Biochemist: The target is a SET domain-containing protein-lysine N-methyltransferase: MDVSTYISQKGKKGAKSKIEGRGLLAVKPIKKGEIVAIKGGHIIDWETLKKHEKLIGASYLQIADDFILAPLTKSEIDKVMMFLNHSCSPNVGVRGEITFVAMRDIKAGEELTIDYAMIDDNNYRMKCSCGARNCRKVVTGKDWKRKDLQRKYGNYFSTFLLAKIKREK

The starting nanobody, numbered sequentially like the target, is: EVQLVESGGGLVQAGESLRLSCAASGSNVRIYIMGWYRQPPGKQREGVAAILSDGSTAYAESVKGRFAISKANAKNTVYLQMNSLRPEDTAVYYCKVFGSLPDYWGQGTQVTVSS

Backbone model:
């Protein structure tokens, strides 16, 4: 089985990003609700991620408390990575745990971005340079707990986070 | 659309074993990942084990070495072998399919482990 991430033909992965490094760019208009990516990779746990941390870098996706999709070899990195950068004003959200959809109509030329609050429940922490006017400056693996983000993103959180949010209300 | 049917739950004593099975049926979903989640009494659903179509597996830390997930080849069926069961393994166990569309869940099967 090929572990490659699916990217819509309307997106170009690995393009130069205005946010950071390489990104995912819309090359055709994308309608709200369209699938832009479906994450591939091997299923691993946190112990394995830590052991291969330098190799995997940011090319993983958490899909449950203990389940992670990631590449395991150098040759897999680019075909597993979604190139979805973080933005505090994103245009992509989650359906399920591995399916990424447009949250609004997206014009050709826009970068496709996600707020990592919709996908992380871990100890991740990073300074944010997304450039959005509402940038929260620091993004953490606990941002899903923020009530303002819960209202903003609604049901676009990964399923395992939606379950946690519903129990806390 | 996919239908998931779990079986194999029940009441057992601590230290005993159970084997759960989940049969997936349907014609319009590629099954990439199948897995087991559980919901302990009064707690949120948590992932237990998952298996990819290539046979790779992952486990929750609390079940490593005790539980084993496997799949039947020519069938969309996964098994969860649960050995050395503990009272904290008491939960409703759900089968789950990750696909290119929304997640599919089974209705759940109760596992109760008495001390």
């Amino acid at each position: 089985m090929d572990v490659s991430t699916y990217i819509s033909q309307k997106g170009k992965k690995g393009a130069k990003s205005k946010i950071e490094g390489r990104g995912l760019l819309a090359v055709k208009p994308i309608k709200k609700g369209e699938i832009v990516a479906i994450k591939g990779g091997h299923i691993i746990d946190w112990e394995t991620l830590k052991k291969h941390e330098k190799l995997i870098g940011a090319s993983y996706l958490q899909i449950a408390d203990d389940f992670i999709l990631a590449p395991l070899t150098k040759s897999e990195i680019d075909k597993v990575m979604m190139f979805l950068n973080h933005s505090c004003s994103p245009n992509v959200g989650v359906r399920g745990e591995i399916t990424f959809v447009a949250m609004r109509d997206i014009k050709a030329g826009e970068e496709l971005t996600i707020d990592y609050a919709m996908i992380d429940d871990n100890n991740y922490r990073m300074k944010c340079s997304c450039g959005a006017r509402n940038c929260r400056k620091v993004v953490t693996g606990k941002d899903w707990k923020r009530k303002d983000l819960q209202r903003k993103y609604g049901n676009y959180f990964s399923t395992f986070l939606l379950a946690k949010i519903k129990r806390e209300k | 659309e996919v239908q998931l049917v779990e079986s194999g739950g029940g009441l057992v004593q601590a230290g005993e074993s159970l084997r759960l099975s989940c049969a997936a049926s349907g014609s319009n979903v590629r099954i990439y990942i199948m897995g087991w989640y559980r919901q302990p009494p009064g707690k949120q659903r948590e992932g237990v084990a998952a298996i990819l179509s290539d046979g790779s597996t992952a486990y929750a830390e609390s079940v490593k070495g005790r539980f084993a997930i496997s799949k039947a080849n020519a069938k969309n069926t996964v098994y969860l072998q649960m050995n050395s069961l503990r009272p904290e393994d008491t939960a409703v166990y759900y089968c789950k399919v990750f696909g290119s569309l929304p997640d599919y869940w089974g209705q759940g099967t109760q596992v109760t482990v008495s001390s």

Structural biologist: All the structures and binding effects here are computed, not measured.

Biochemist: If the nanobody acquires phenylalanine in place of Leu52 and glutamate in place of Asp54, both in CDR2, which way does predicted binding move?

Structural biologist: Upward, so this mutant becomes the current lead. Leu52 rests on the target's His42 and Ile43, whereas the ring covers Gly41, Ile43 and Leu69. Asp54 only grazes target Met1, Val3 and His42, while the longer glutamate settles against them and hydrogen-bonds to His42. Either swap could be responsible.

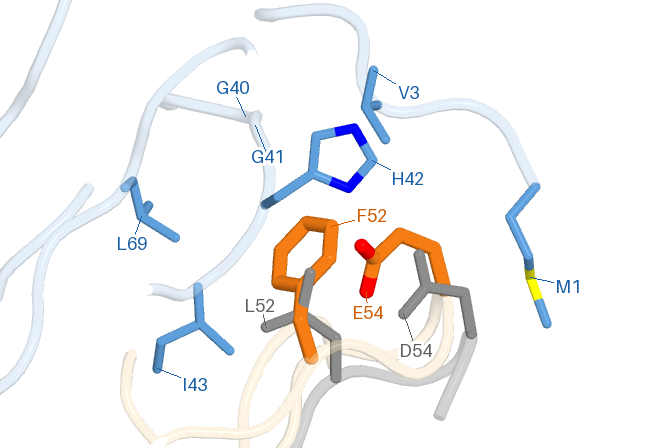
Phenylalanine replacing Leu52 and glutamate replacing Asp54 near target His42, Ile43 and Leu69, with old side chains gray, new ones orange and target residues blue. Here and below, any dashes link polar atoms that lie close in one sampled model; the text goes by what most predictions agree on, which may be fewer bonds.

Biochemist: How is binding affected by aspartate in place of Glu54, with proline in place of Ser100 in CDR3?

Structural biologist: Negatively, in the prediction. Proline gains contact with target Ile38 and a backbone hydrogen bond to Thr99. Aspartate keeps the bond to target His42 but no longer nestles against it or Val3, so its shorter reach may be the cost.

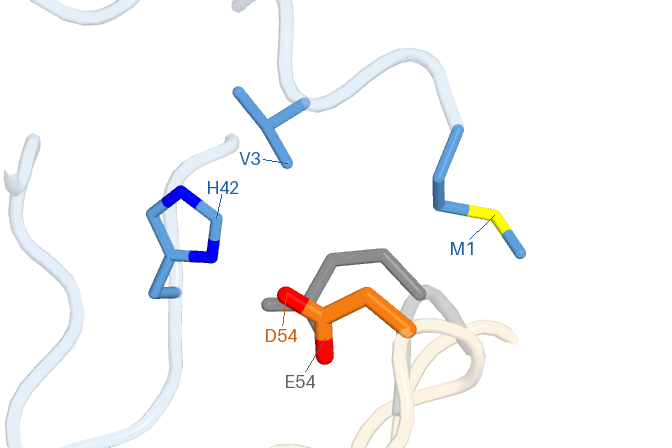
Aspartate replacing Glu54 near target Met1, Val3 and His42.

Biochemist: Is modelled binding worse or better with arginine in place of Ile51 and tryptophan in place of Phe52?

Structural biologist: Worse. Either residue at 51 only skims target Ile43. Tryptophan keeps the target's Ile43 and Leu69, trading Gly41 for Gly40. These small shifts don't explain the drop.

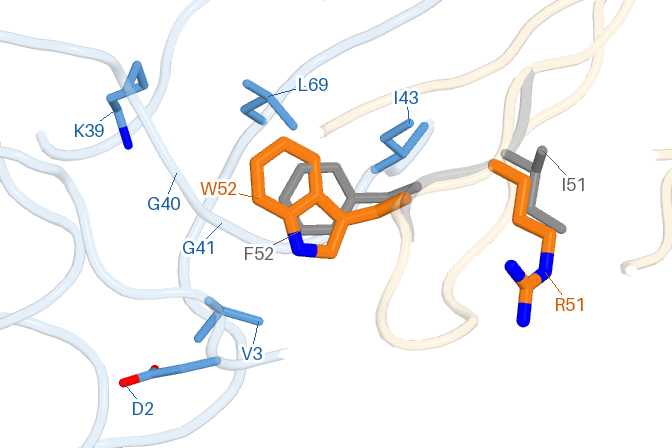
Arginine replacing Ile51 and tryptophan replacing Phe52 near target Gly40, Ile43 and Leu69.

Biochemist: Is the mutant with leucine in place of Ser56 and glycine in place of Leu101 a stronger or weaker binder than the current lead?

Structural biologist: Far weaker, by prediction, with no reliable placement on the target. In the lead, Ser56 hydrogen-bonds to the backbone of target Ile43, and Leu101 leans on target Arg95. A leucine side chain cannot make that bond and glycine has nothing to lean with, so either loss could matter.

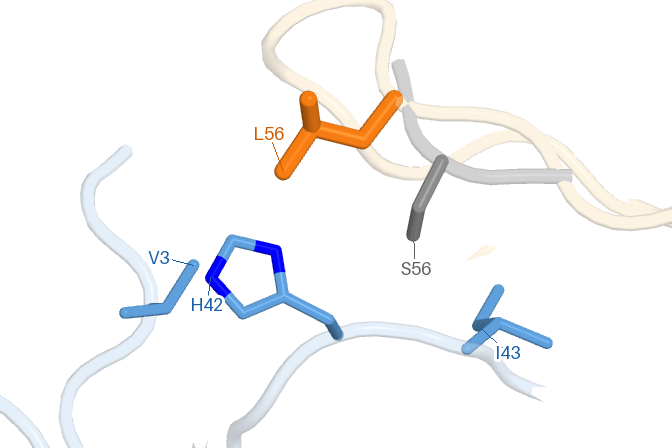
Leucine replacing Ser56 near target Val3, His42 and Ile43.

Biochemist: Suppose the lead takes leucine in place of Phe52 and methionine in place of Leu101. Where does binding go?

Structural biologist: Downward, the prediction says. Leu52 still meets target Ile43 and Leu69, with His42 instead of Gly41. Methionine lacks Leu101's steady contact with target Arg95. The two effects can't be separated.

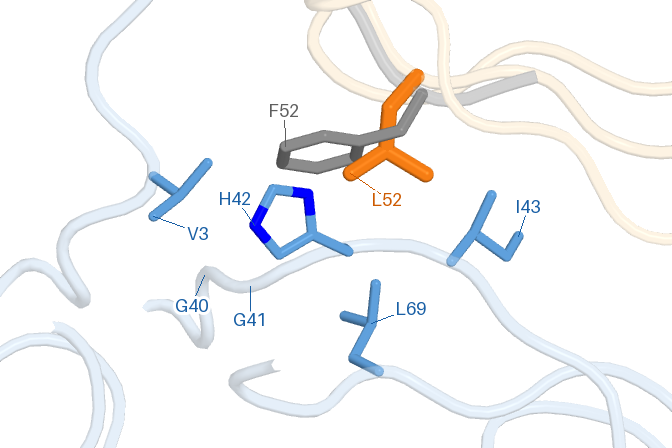
Leucine replacing Phe52 near target Gly41, His42, Ile43 and Leu69.

Biochemist: What do tyrosine in place of Lys96 and glycine in place of Ser100, both in CDR3, do to binding?

Structural biologist: They are predicted to weaken it. Glycine gains a backbone hydrogen bond to target Thr99, but tyrosine gives up the salt bridge to target Glu97 and hardly reaches Phe67. The binder's Gly99 also loses its backbone bond to Glu97. Leaving that acid without its positive partner is a plausible cause.

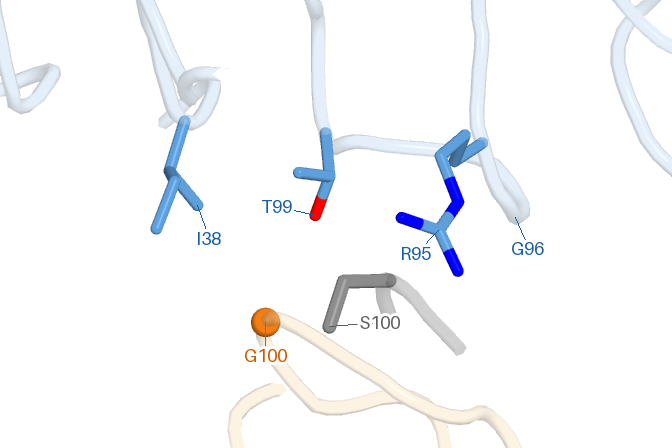
Glycine replacing Ser100 near target Ile38 and Thr99.

Biochemist: Is predicted binding worse or better with glutamine in place of Phe52 and proline in place of Ser100?

Structural biologist: Better, and both swaps enter the current lead. Glutamine gives up target Leu69 but stays on Ile43 and hydrogen-bonds to the Gly41 backbone, which phenylalanine's ring cannot do. Where serine brushed target Thr99, Pro100 makes a backbone hydrogen bond and sets its ring against Ile38. Proline also appears in an earlier losing mutant, so it is no guarantee of a gain.

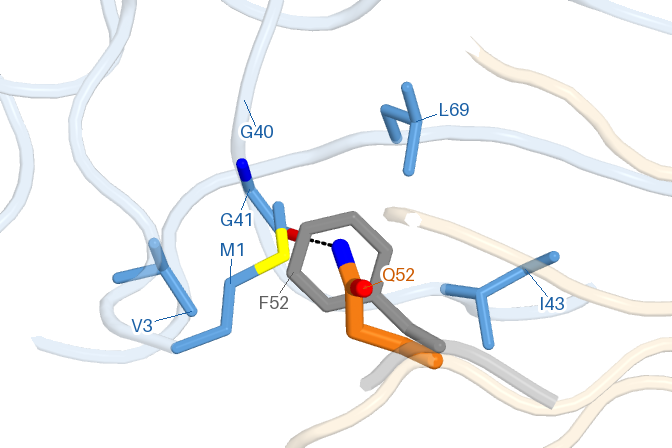
Glutamine replacing Phe52 near target Gly41, Ile43 and Leu69.

Biochemist: With tyrosine in place of Gln52 and methionine in place of Ser53, is the binder stronger or weaker?

Structural biologist: Weaker, as modelled. Tyrosine recovers target Leu69 but sacrifices the Gly41 hydrogen bond. Methionine finds no lasting partner, and the binder's Glu54 sits less snugly on target His42. The extra bulk apparently doesn't repay those losses.

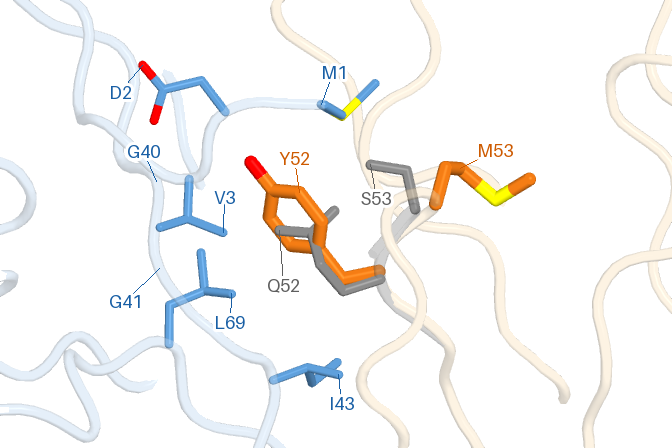
Tyrosine replacing Gln52 and methionine replacing Ser53 near target Met1, Gly41, Ile43 and Leu69.

Biochemist: If the lead acquires glutamine in place of Glu54 and histidine in place of Phe98, which way does binding move?

Structural biologist: The expected direction is downward. Gln54 hydrogen-bonds to the backbone of target Met1 and leaves His42. In CDR3, histidine gains a hydrogen bond to target Glu97 but loses phenylalanine's hydrophobic contact with Ile63. The new bonds seem a poor trade.

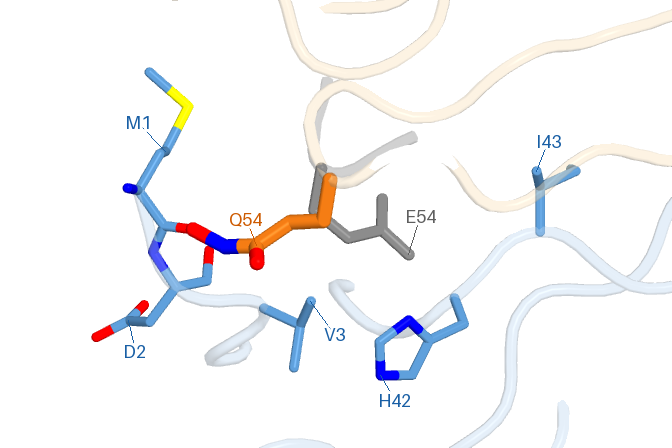
Glutamine replacing Glu54 near target Met1, Val3 and His42.

Biochemist: How is binding affected by lysine in place of Phe98 and arginine in place of Pro102?

Structural biologist: Very negatively, in the prediction, and no dependable complex emerges. Pro102 has no regular contact to lose, but Phe98 lies against target Ile63 and Glu97. Putting a charge near that isoleucine could hurt, as could loosening CDR3 by removing a proline.

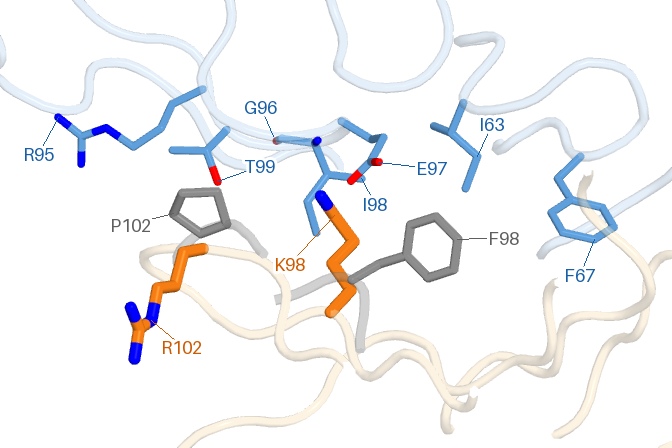
Lysine replacing Phe98 and arginine replacing Pro102, overlaid on the lead's pose near target Ile63, Phe67 and Glu97.

Biochemist: Is binding worse or better with leucine in place of Tyr32 in CDR1 and aspartate in place of Ala58 in CDR2?

Structural biologist: Much worse, as computed. Position 32 makes little contact either way. Ala58 sits against target Ile44 and Phe67, and aspartate brings a charge into that hydrophobic spot, close to the target's Asp45. Repulsion is a likely contributor.

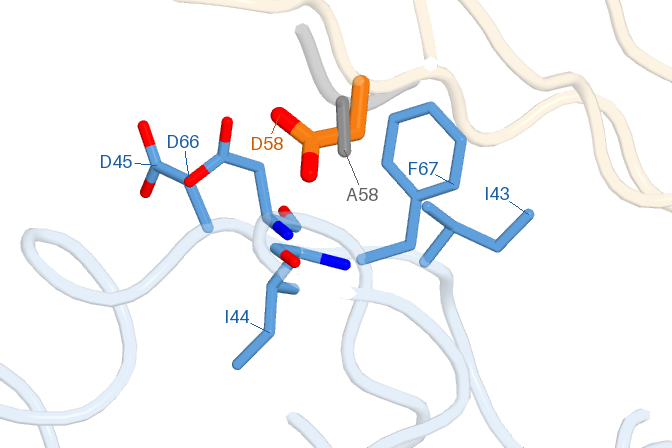
Aspartate replacing Ala58 near target Ile44, Asp45 and Phe67.

Biochemist: Does serine in place of Ala50, with aspartate in place of Pro102, make a stronger or weaker binder?

Structural biologist: A far weaker one is predicted, with an uncertain position on the target. In the lead, Ala50 of CDR2 touches target Phe67, which may suit a methyl better than a hydroxyl. But this mutant also loses Pro102, so the cause stays open.

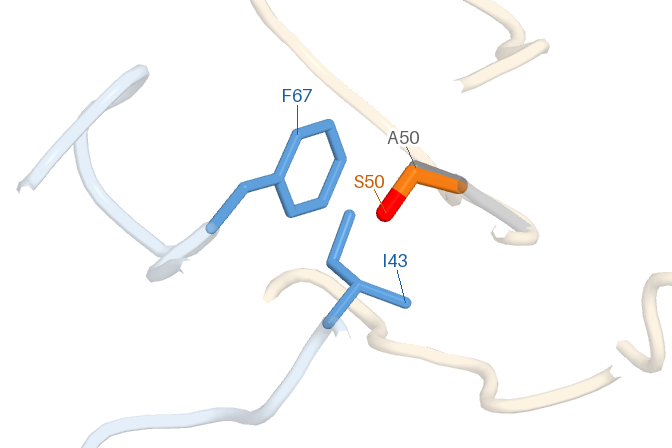
Serine replacing Ala50, overlaid on the lead's pose near target Ile43 and Phe67.

Biochemist: Imagine tyrosine in place of Ile33 and leucine in place of Ala58. Where does predicted binding go?

Structural biologist: Sharply downward. Tyr33 keeps target Leu69 and adds Ile98 and a hydrogen bond to the Gly41 backbone, while Leu58 spreads onto target Ile43 and Asp45. Yet the binder's Glu54 loses its hold on target Val3 and His42. The larger side chains may push CDR2 out of position.

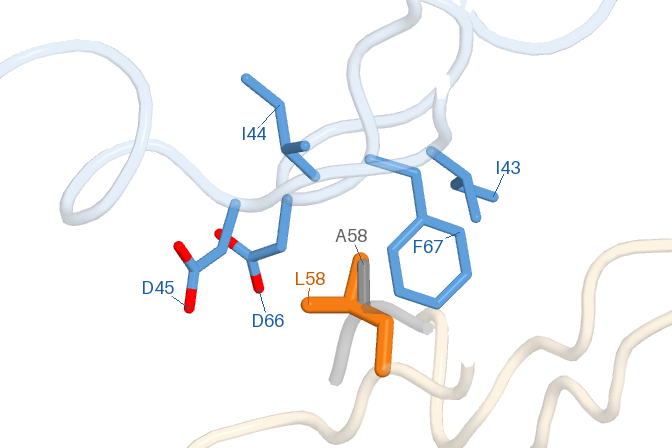
Leucine replacing Ala58 near target Ile43, Ile44, Asp45 and Phe67.

Biochemist: How is modelled binding affected by phenylalanine in place of Tyr32 and leucine in place of Ile33?

Structural biologist: It isn't, really, so the lead stays. Phe32 finds target Gly40 and Leu69 where tyrosine had no steady partner, while position 33 moves from target Leu69 to Ile43. CDR1 seems simply to redistribute its hydrophobic contacts.

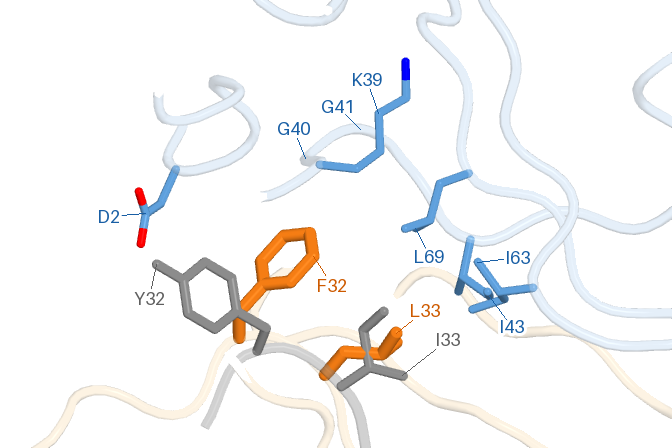
Phenylalanine replacing Tyr32 and leucine replacing Ile33 near target Gly40, Ile43 and Leu69.

Biochemist: Is binding worse or better with phenylalanine in place of both Thr57 and Tyr59 in CDR2?

Structural biologist: Better, by prediction, making this the current lead. Before and after, position 57 only grazes target Ile43, and 59 only grazes Asp66 and Phe67. Elsewhere, the binder's Ile33 gains target Ile43 and Ile98, its Ser56 regains His42, and its Tyr37 leaves Phe67. The benefit may be indirect, since the swapped residues' contacts don't explain it.

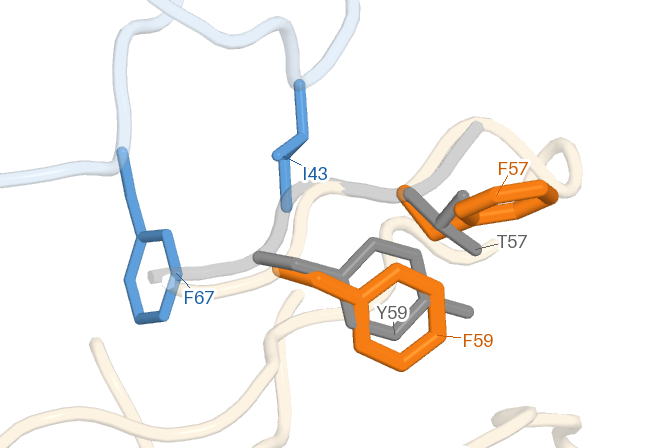
Phenylalanines replacing Thr57 and Tyr59 near target Ile43 and Phe67.

Biochemist: Is the mutant with proline in place of Ile51 and glycine in place of Asp103 stronger or weaker than that lead?

Structural biologist: Far weaker in the prediction, with no trustworthy binding geometry. Ile51 scarcely meets the target, but proline could distort the CDR2 backbone. In CDR3, glycine removes the side chain that hydrogen-bonds to target Thr159.

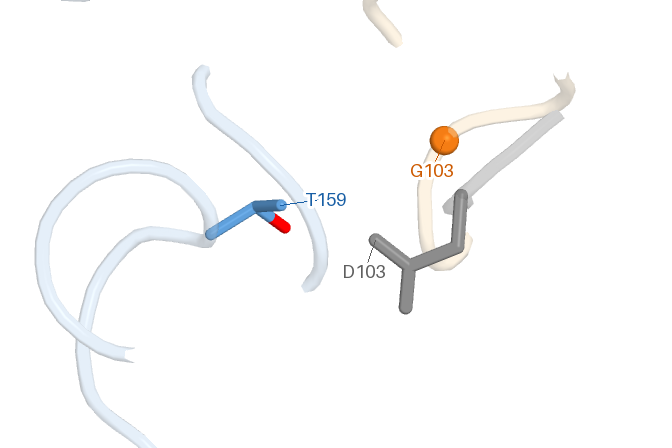
Glycine replacing Asp103, overlaid on the lead's pose near target Thr159.

Biochemist: If the lead takes arginine in place of Phe59 and glutamate in place of Asp103, where does predicted binding move?

Structural biologist: Probably nowhere, and neither swap is kept. Position 59 stays at the fringe of target Phe67. Glutamate preserves the hydrogen bond to target Thr159, though it approaches the like-charged Glu97.

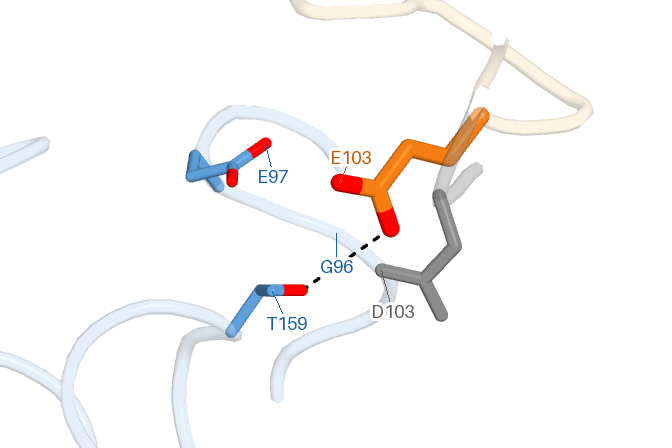
Glutamate replacing Asp103 near target Glu97 and Thr159.

Biochemist: How does binding respond to asparagine in place of Phe57 and tryptophan in place of Asp103?

Structural biologist: Hardly at all, as computed, so the lead stands. Asn57 makes a backbone-to-backbone hydrogen bond with target Ile43. Tryptophan still touches target Thr159 without the hydrogen bond, and the binder's Ile33 loses target Ile98. Gains and losses may cancel.

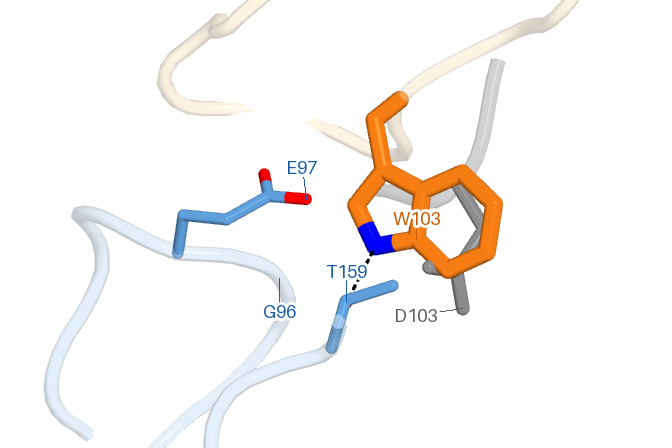
Tryptophan replacing Asp103 near target Glu97 and Thr159.

Biochemist: Which design is best overall?

Structural biologist: The current lead, carrying Gln52, Glu54, Phe57, Phe59 and Pro100. It has a confidently modelled interface and is predicted to bind far better than the start: EVQLVESGGGLVQAGESLRLSCAASGSNVRIYIMGWYRQPPGKQREGVAAIQSEGSFAFAESVKGRFAISKANAKNTVYLQMNSLRPEDTAVYYCKVFGPLPDYWGQGTQVTVSS

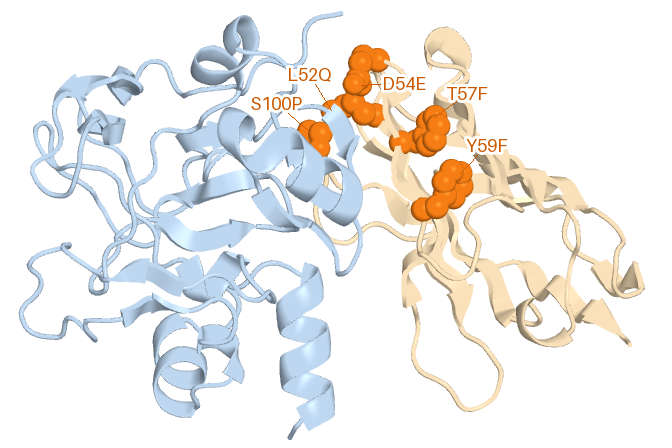
The final complex, with the target pale blue, the binder pale orange and side chains that differ from the start as orange spheres.

Biochemist: So what does this target want from a binder?

Structural biologist: The predictions favor a CDR2 that hydrogen-bonds along the target's Gly41 to Ile43 stretch: Gln52 and Ser56 to the backbone, and the long Glu54 to His42. They favor small, nonpolar residues at binder positions 50 and 58 against target Phe67, an aliphatic residue at 33 near Ile43 and Leu69, and phenylalanine at 98 on Ile63. The binder's Pro100 covers target Ile38, while its Lys64 and Lys96 pair with target Asp45 and Glu97. Binder positions 57, 59 and 103 tolerate some variety.

They argue against acid or bulk at 58, leucine at 56, polar residues at 50 or 98, proline at 51, glycine at 101 or 103, and losing Lys96 or Pro102. Every swap comes paired with another, so each of these preferences remains an inference.